# Reading a nanobody interface, replacement by replacement

A glutamate on a target helix sits at the heart of this site, where tyrosine, threonine and arginine side chains of the binder converge. The target is a sigma factor-like helix-turn-helix DNA-binding protein from Neglectibacter timonensis, and the binder is a 113-residue nanobody. All structures and binding changes here are computed predictions, not laboratory measurements.

Target sequence: MTPKEYLSRYRDLGQSIDAKRAQLQRLREQAVQITQAIRPDRVQSSGDPDRLSGAVARIADAAAEIEQQILQREAVRREIEAAIEKVPDGAQRVLLEYRYLAGYTFEHIAVDMHYSYKQVCRIHGYALEKVKDVLECPIAPVL

Starting nanobody: QVQLQESGGGLVQAGGSLRLSCAASGNVFSIYLIGWYRQAPGKEREFVAAIFRTGRTNYADSVKGRFTISRDNAKNTVYLQMNSLKPEDTAVYYCASNAGEYWGQGTQVTVSS

Folding the sequences together gives this model.
């Protein structure tokens, strides 16, 4: 796993959770459609109870999966934070937090940290090298 | 979904102080950074200060030593203590999270000379 892939896991899980929330919303909308079909017809809706039971089960499963992913994402955040704290350089740590945990673009990081875009790219490259060292052979914590 | 609400703005004389609050609600576990930005009429929005979940802070040079950003995790609220206010601090102050994914509606700060 590359340092960039390692650091990107927090954002990637967030995107996965967002996708699953969209899926959950669609499942809830489908269940409403099933209920509406039952109510207007009331009479000979054969198989409708089985379809509703299946829809309810899929909603419960999606909701449970989202909760599990939220807990996993919190654990990944703490892991990444601990790795970043082992990087000796303060500017590299701030940039990594901006980029990989707060989700800032390099252009926005440059503005908020008062660096040029070129300097942000350079600091980022050095920061990735230090994260690689932390993952393979931990160095002494912050001086 | 996160909602941010600023409060604490107002009119104050130069040299005075105000404390702004940014209360977060909704999926607050997704918030890693709360930042304060300000925009004066006819000017571009500018960075003021930010606080990370780790407690690390970043300040614009124009406010260093006068403004202090802090957080209360129990209340999901970030504070901006603004001391020694100057007329050039007059602006609408916004709080924002996670690269501007979520923004508050803003609170007016007016510093009279």
């Amino acid at each position: 796993m590359t340092p960039k892939e390692y650091l990107s896991r927090y954002r990637d899980l967030g995107q996965s959770i967002d996708a699953k929330r969209a899926q959950l919303q669609r499942l809830r909308e489908q269940a409403v459609q099933i209920t509406q079909a039952i109510r207007p017809d009331r009479v000979q809706s054969s198989g409708d109870p089985d379809r509703l039971s299946g829809a309810v089960a899929r909603i419960a499963d999606a909701a449970a999966e989202i909760e599990q992913q939220i807990l996993q994402r919190e654990a990944v955040r703490r892991e990444i934070e601990a790795a970043i704290e082992k990087v000796p350089d303060g500017a590299q740590r701030v940039l990594l937090e901006y980029r990989y945990l707060a989700g800032y673009t390099f252009e926005h990081i440059a503005v908020d940290m008062h660096y040029s875009y070129k300097q942000v790219c350079r600091i980022h490259g050095y920061a990735l090298e230090k994260v690689k060292d932390v993952l393979e052979c931990p160095i002494a914590p912050v001086l | 979904q996160v909602q941010l609400q600023e409060s604490g703005g107002g009119l104050v004389q130069a040299g005075g102080s105000l404390r702004l609050s940014c209360a977060a609600s909704g999926n607050v576990f997704s918030i890693y950074l709360i930042g304060w930005y300000r925009q004066a009429p006819g000017k571009e929005r500018e960075f003021v200060a930010a606080i990370f979940r780790t407690g690390r802070t970043n300040y614009a040079d124009s406010v260093k030593g006068r403004f202090t950003i802090s957080r209360d995790n129990a209340k999901n609220t970030v504070y901006l203590q603004m001391n020694s206010l100057k007329p050039e601090d007059t602006a609408v102050y916004y709080c924002a999270s996670n690269a501007g994914e979520y923004w508050g509606q803003g609170t007016q700060v007016t510093v009279s000379s």

Numbering is sequential along each chain and follows no antibody scheme. The central glutamate is target Glu97, and target Tyr98, Leu101, Ala102 and Tyr104 form a largely nonpolar patch beside it. The nanobody engages through its binding loops, CDR1, CDR2 and CDR3, and part of its framework. Each variant is compared with the baseline, the best design so far.

## L33E

Binder Leu33, in CDR1, rests against target Tyr98, Ala102 and Tyr104. With glutamate here, the nanobody is predicted to bind far worse. No reliable pose emerges, but the likely problem is the cost of burying a charge against a nonpolar surface. Leu33 stays.

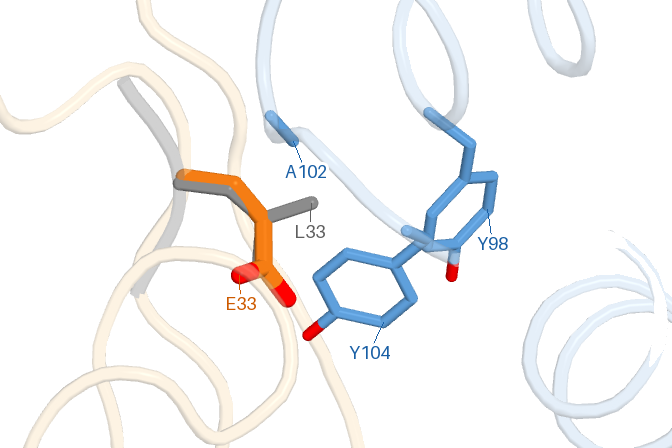
L33E laid onto the baseline pose, with the old side chain gray, the new one orange, and target Tyr98, Ala102 and Tyr104 blue. Only one of the repeated predictions is pictured each time, with dashes for its possible hydrogen bonds; the discussion ignores those that don't recur across predictions.

## Y32W

Binder Tyr32, also in CDR1, hydrogen-bonds to target Glu81 and Glu97 and lies against them and Arg77, Leu101 and Ala102. For Y32W, the predicted outcome is a large loss of affinity. The variant cannot be placed with confidence. Tryptophan is bulkier and lacks the hydroxyl, so it probably matches neither the space nor the glutamates.

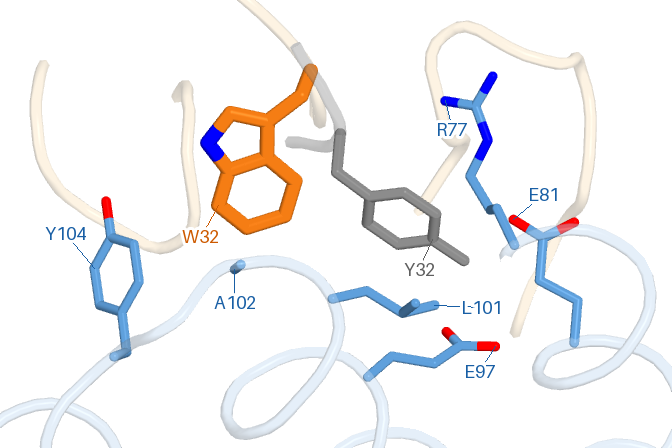
Y32W with target Arg77, Glu81, Glu97, Leu101, Ala102 and Tyr104.

## T54Y

In CDR2, binder Thr54 touches target Glu81 and Glu97 and hydrogen-bonds to the latter. The computed outcome of T54Y is a large loss of binding. Its pose is uncertain. Tyrosine keeps a hydroxyl but carries it beyond a ring, plausibly overshooting the glutamate and crowding the helix.

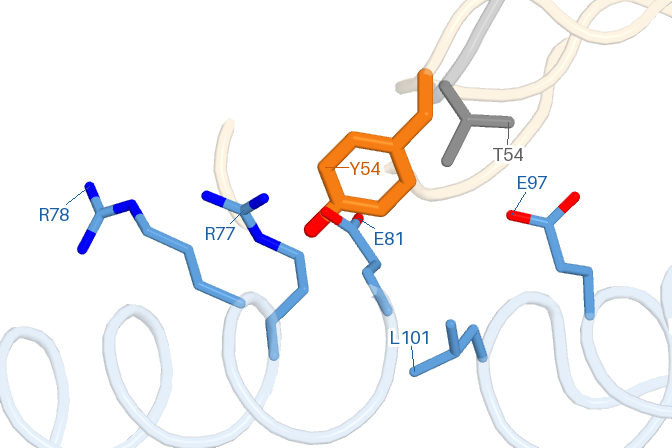
T54Y laid onto the baseline pose, near target Arg77, Glu81 and Glu97.

## Y32F

This replacement removes only the hydroxyl through which binder Tyr32 bonds to target Glu81 and Glu97. The verdict on Y32F is reduced predicted binding.

The ring still touches target Glu81, Glu97 and Leu101, but the hydrogen bonds vanish, as do its contacts with Arg77 and Ala102. Elsewhere, binder Thr54 loses target Glu81, binder Tyr37 settles against target Asp112, and binder Ala99 gains a backbone hydrogen bond with target Ala102. These gains apparently cannot repay the lost hydroxyl, and the starting design remains the baseline.

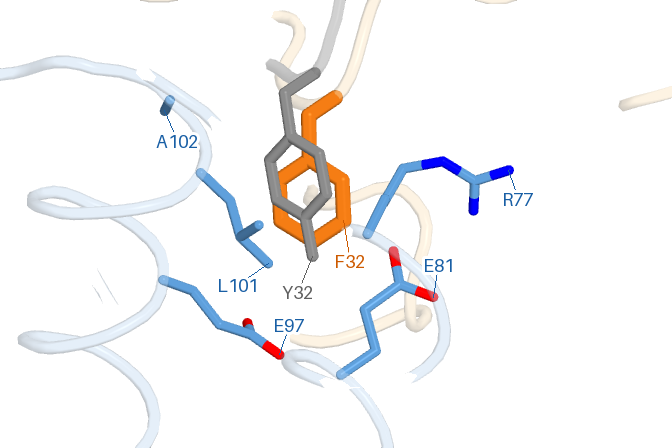
Y32F with target Arg77, Glu81, Glu97, Leu101 and Ala102.

## R53K

Binder Arg53, in CDR2, lies against target Arg77, bringing like charges together. The R53K variant shows improved modelled binding and becomes the baseline.

Lysine keeps both the contact and the charge conflict. Binder Tyr37 gains packing against target Asp112, while binder Tyr32 loses packing against target Glu97 but keeps its hydrogen bond. The smaller charged group may be easier to accommodate, though the contacts do not clearly explain the gain.

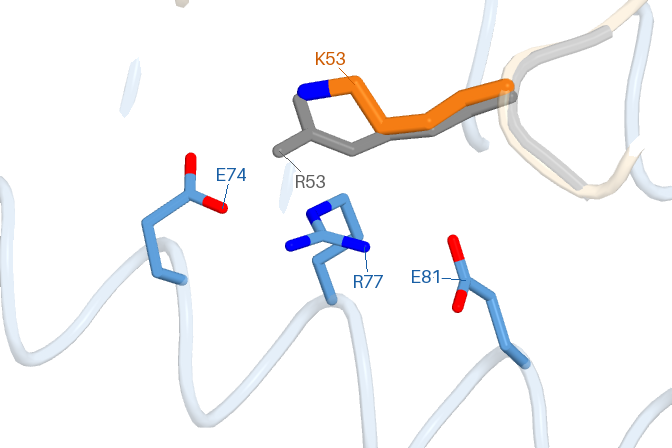
R53K with target Glu74, Arg77 and Glu81.

## Y32F again

In this baseline, binder Tyr32 bonds to target Glu81 and Glu97 and touches Arg77, Leu101 and Ala102. This time the Y32F variant is predicted to bind far worse. Phenylalanine lies against both glutamates, Leu101 and Ala102 without hydrogen bonding. A loss in both backgrounds suggests that the ring alone is not enough.

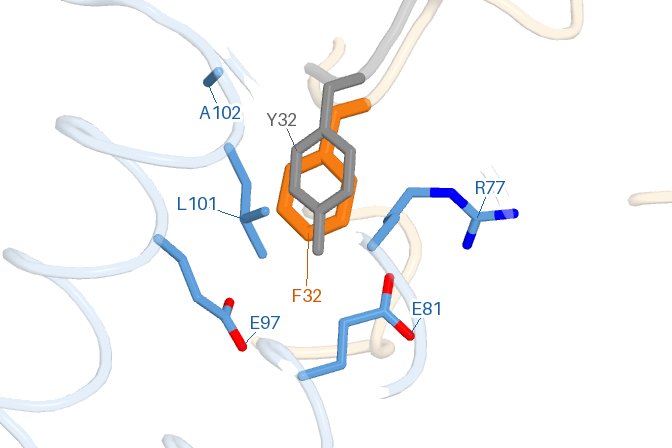
Y32F beside target Arg77, Glu81, Glu97, Leu101 and Ala102.

## Y32F, L33P and F52Y

Here Y32F is joined by proline at binder Leu33, which covers the nonpolar patch, and tyrosine at binder Phe52, a CDR2 residue touching target Val94, Glu97 and Tyr98. For this combination, the predicted outcome is a large loss of affinity. No dependable pose results. Proline may distort CDR1, but Y32F is already unfavorable alone, and the blame cannot be divided.

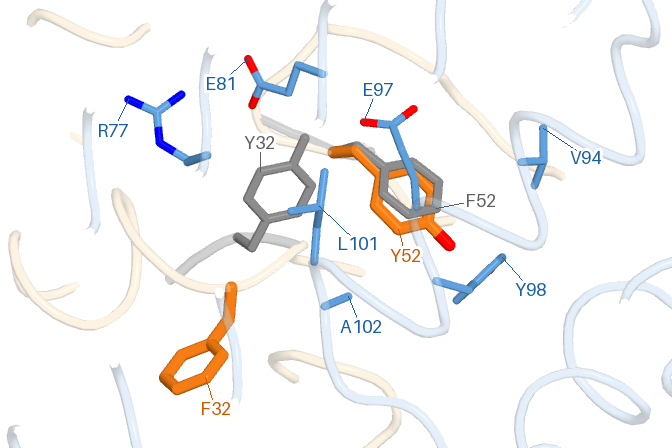
Y32F and F52Y laid onto the baseline pose, near target Glu81, Val94, Glu97 and Tyr98.

## F29Y, L33Q and N58R

Binder Phe29, in CDR1, has no consistent target contact, while Leu33 sits on the nonpolar patch. Binder Asn58, in CDR2, touches target Tyr98 and hydrogen-bonds to it and to the backbone of target Asp112. The computed outcome of F29Y, L33Q and N58R together is a large loss of binding.

The complex is too uncertain to read. Glutamine may be too polar for the patch, and arginine too long to reproduce asparagine's bonds, but no replacement is isolated.

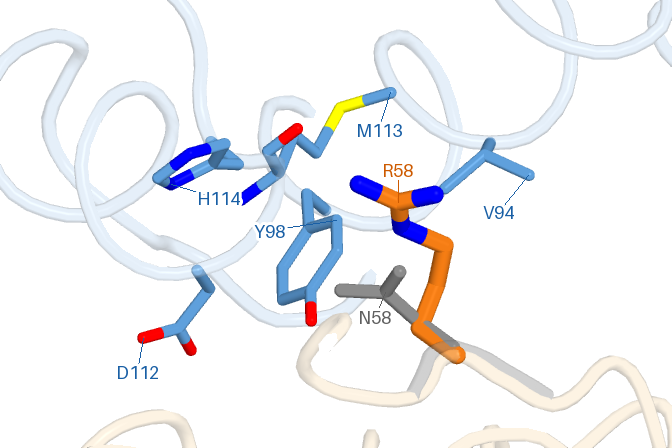
N58R laid onto the baseline pose, near target Val94, Tyr98, Asp112, Met113 and His114.

## F52Y

Now binder Phe52, against target Val94, Glu97 and Tyr98, gains a hydroxyl with no other change. The verdict on F52Y is sharply reduced predicted binding. There is no trustworthy pose to inspect, but the ring may sit too snugly to admit a polar group at its tip.

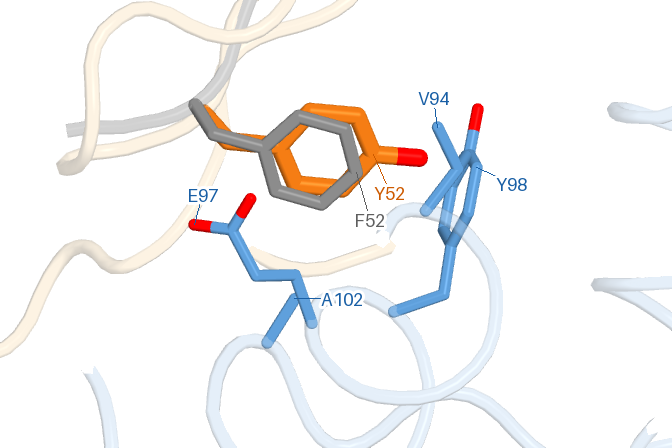
F52Y laid onto the baseline pose, near target Val94, Glu97, Tyr98 and Ala102.

## T54Y again

Binder Thr54 still touches target Glu81 and bonds to Glu97, now with lysine as its neighbor. The T54Y variant shows greatly reduced modelled binding. Again its placement is unresolved, consistent with a position too tight for a ring in either background.

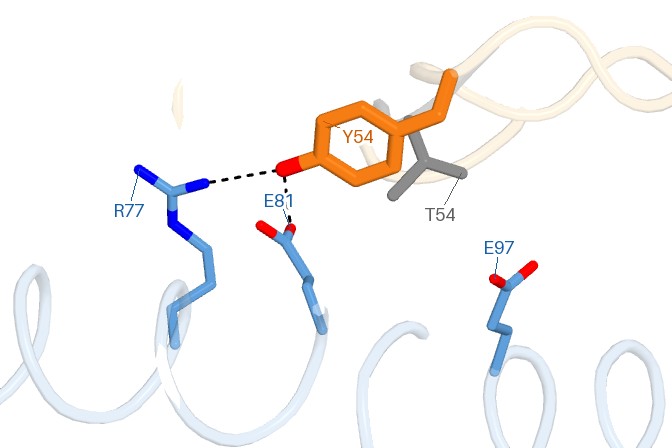
T54Y with target Arg77, Glu81 and Glu97.

## N98R

Binder Asn98, in CDR3, only grazes target Ala102 and Tyr104. With arginine here, the nanobody is predicted to bind better, so N98R joins R53K in the baseline.

Arginine itself makes just as little contact. However, binder Phe29 now lies against target Tyr10, Ala102 and Gly103, and the charge of binder Lys53 is no longer close to that of target Arg77. The benefit may therefore be indirect, arising from how the loops settle.

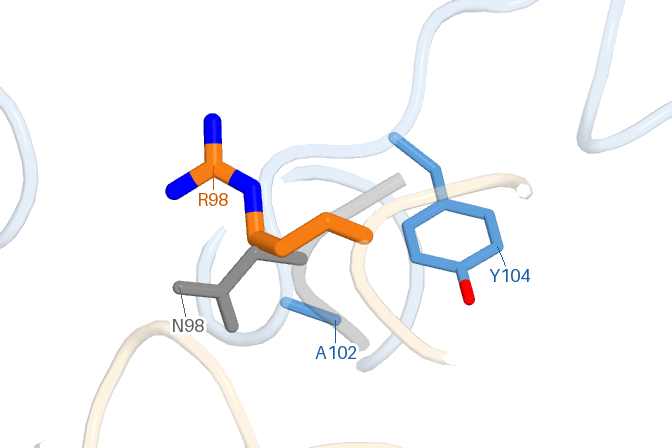
N98R with target Ala102 and Tyr104.

## F29K, L33S and F52G

These replacements affect binder Phe29 in its new seat by target Tyr10, binder Leu33 on the nonpolar patch, and binder Phe52 against target Glu97 and Tyr98. For this set, the predicted outcome is a large loss of affinity. No convincing pose remains. Stripping away so much hydrophobic surface is the likely cause, though each replacement's share is unknown.

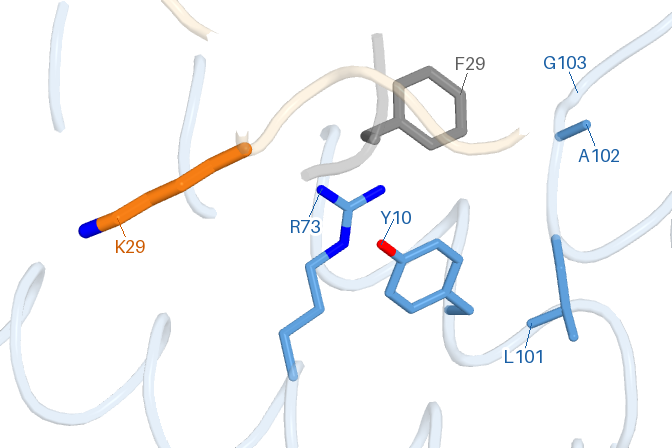
F29K laid onto the baseline pose, near target Tyr10, Arg73, Ala102 and Gly103.

## Y32N, R56Y and N58H

Binder Arg56, in CDR2, forms salt bridges with target Glu85 and Glu97 and touches Val94 and the like-charged Arg93. Binder Tyr32 bonds to target Glu81 and Glu97, and binder Asn58 to target Tyr98 and Asp112. The computed outcome of replacing them with Y32N, R56Y and N58H is a large loss of binding. The variant finds no well-defined position, probably because much of the polar network is disturbed at once.

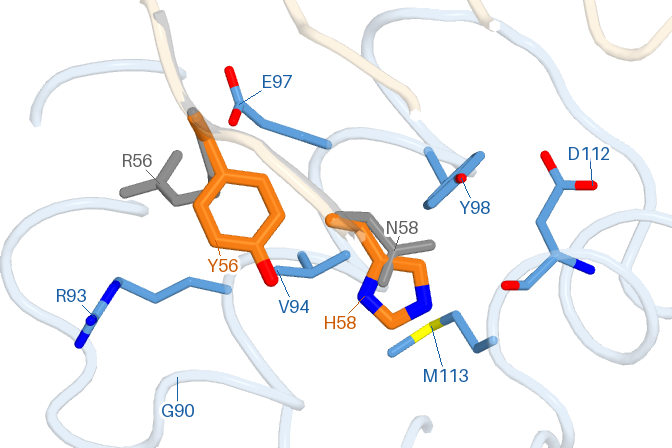
R56Y and N58H laid onto the baseline pose, near target Arg93, Val94, Glu97, Tyr98 and Asp112.

## A99S

In CDR3, binder Ala99 touches target Tyr104 and His108 and makes a backbone hydrogen bond to Tyr104. The verdict on A99S is essentially unchanged predicted binding. Serine keeps the Tyr104 interactions and loses the His108 contact, so its hydroxyl seems tolerated without adding anything here. The baseline keeps alanine.

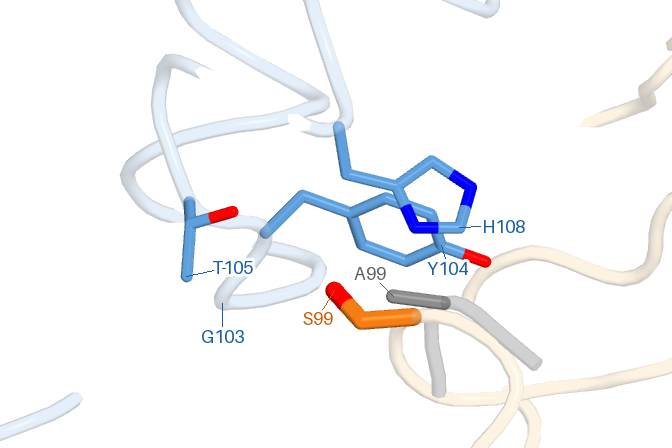
A99S with target Gly103, Tyr104, Thr105 and His108.

## T54S

This replacement trims a methyl group from binder Thr54, which touches target Glu81 and Glu97 and bonds to the latter. The T54S variant shows about the same modelled binding.

Serine loses the packing but keeps the hydrogen bond, and binder Tyr32 regains packing against target Glu97. Taken with T54Y, this suggests that a small hydroxyl-bearing side chain is what matters. Threonine stays.

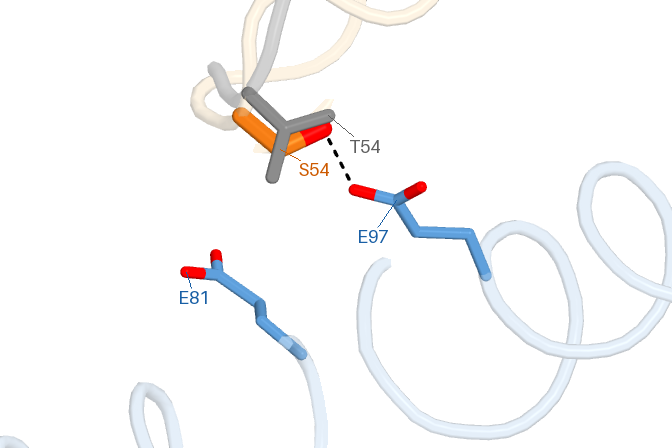
T54S with target Glu81 and Glu97.

## F29D, K53R and A99S

Binder Phe29 rests on target Tyr10, Ala102 and Gly103, binder Lys53 on target Arg77, and binder Ala99 on target Tyr104 and His108. With F29D, K53R and A99S together, the nanobody is predicted to bind better, and all three are kept.

Binder Asp29 touches and hydrogen-bonds to target Tyr10 and forms a salt bridge with target Arg73. Binder Ser99 keeps alanine's contacts and adds a hydrogen bond to target His108. The restored binder Arg53 again brings its charge near target Arg77, and packing against target Glu97 shifts from binder Arg56 to binder Tyr32.

The new salt bridge is an appealing explanation, since A99S alone was neutral and lysine earlier outdid arginine. Yet F29D is never tested alone, and serine behaves differently here, so the credit belongs to the combination.

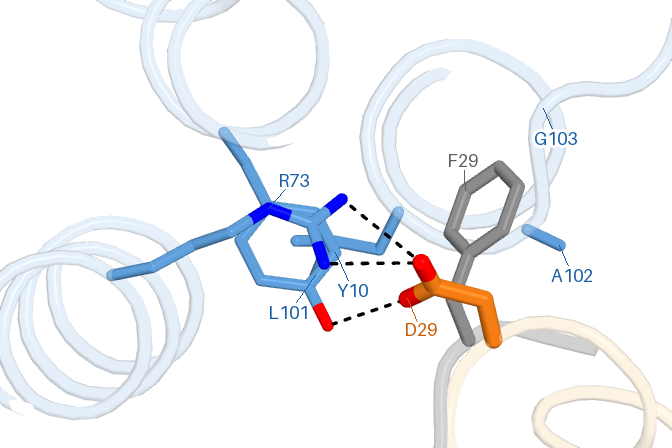
F29D with target Tyr10, Arg73, Leu101, Ala102 and Gly103.

## The resulting design

This last variant is the best overall and is predicted to bind far better than the start, with a confidently modelled interface. Its net replacements are F29D, N98R and A99S.

Final nanobody: QVQLQESGGGLVQAGGSLRLSCAASGNVDSIYLIGWYRQAPGKEREFVAAIFRTGRTNYADSVKGRFTISRDNAKNTVYLQMNSLKPEDTAVYYCASRSGEYWGQGTQVTVSS

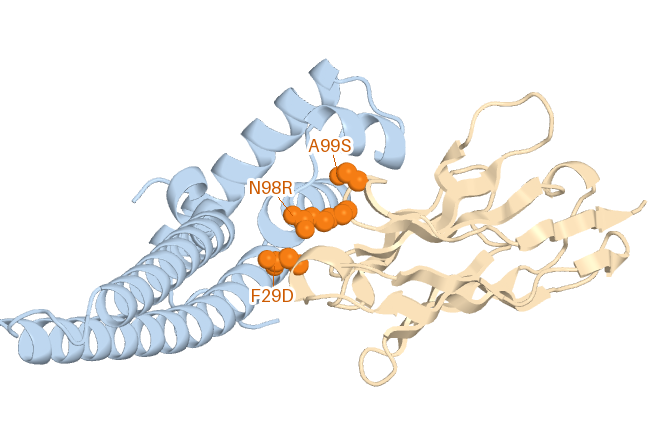
The whole final complex, with the target pale blue, the binder pale orange, and side chains that differ from the start as orange spheres.

## What this target wants

The predictions favor a binder that surrounds target Glu97 and the nearby Glu81 and Glu85 with polar partners: tyrosine at binder position 32, threonine or serine at 54, and probably arginine at 56. Beside them, they favor nonpolar binder Leu33 and Phe52 around target Tyr98. Binder Asn58 and the framework residues Tyr37 and Phe47 extend the interface to target Asp112, although Asn58, like Arg56, is changed only in combinations, and the framework is untested.

The edges appear more adaptable. There the predictions favor arginine at binder position 98 and, in combination, aspartate at 29 facing target Tyr10 and Arg73 with serine at 99 facing target His108. Lysine is preferred at binder position 53 when changed alone, though the best design carries arginine.

In the binder's core, the predictions argue against a negative charge at 33, tyrosine at 52, a bulky ring at 54, and trading Tyr32 even for another aromatic residue.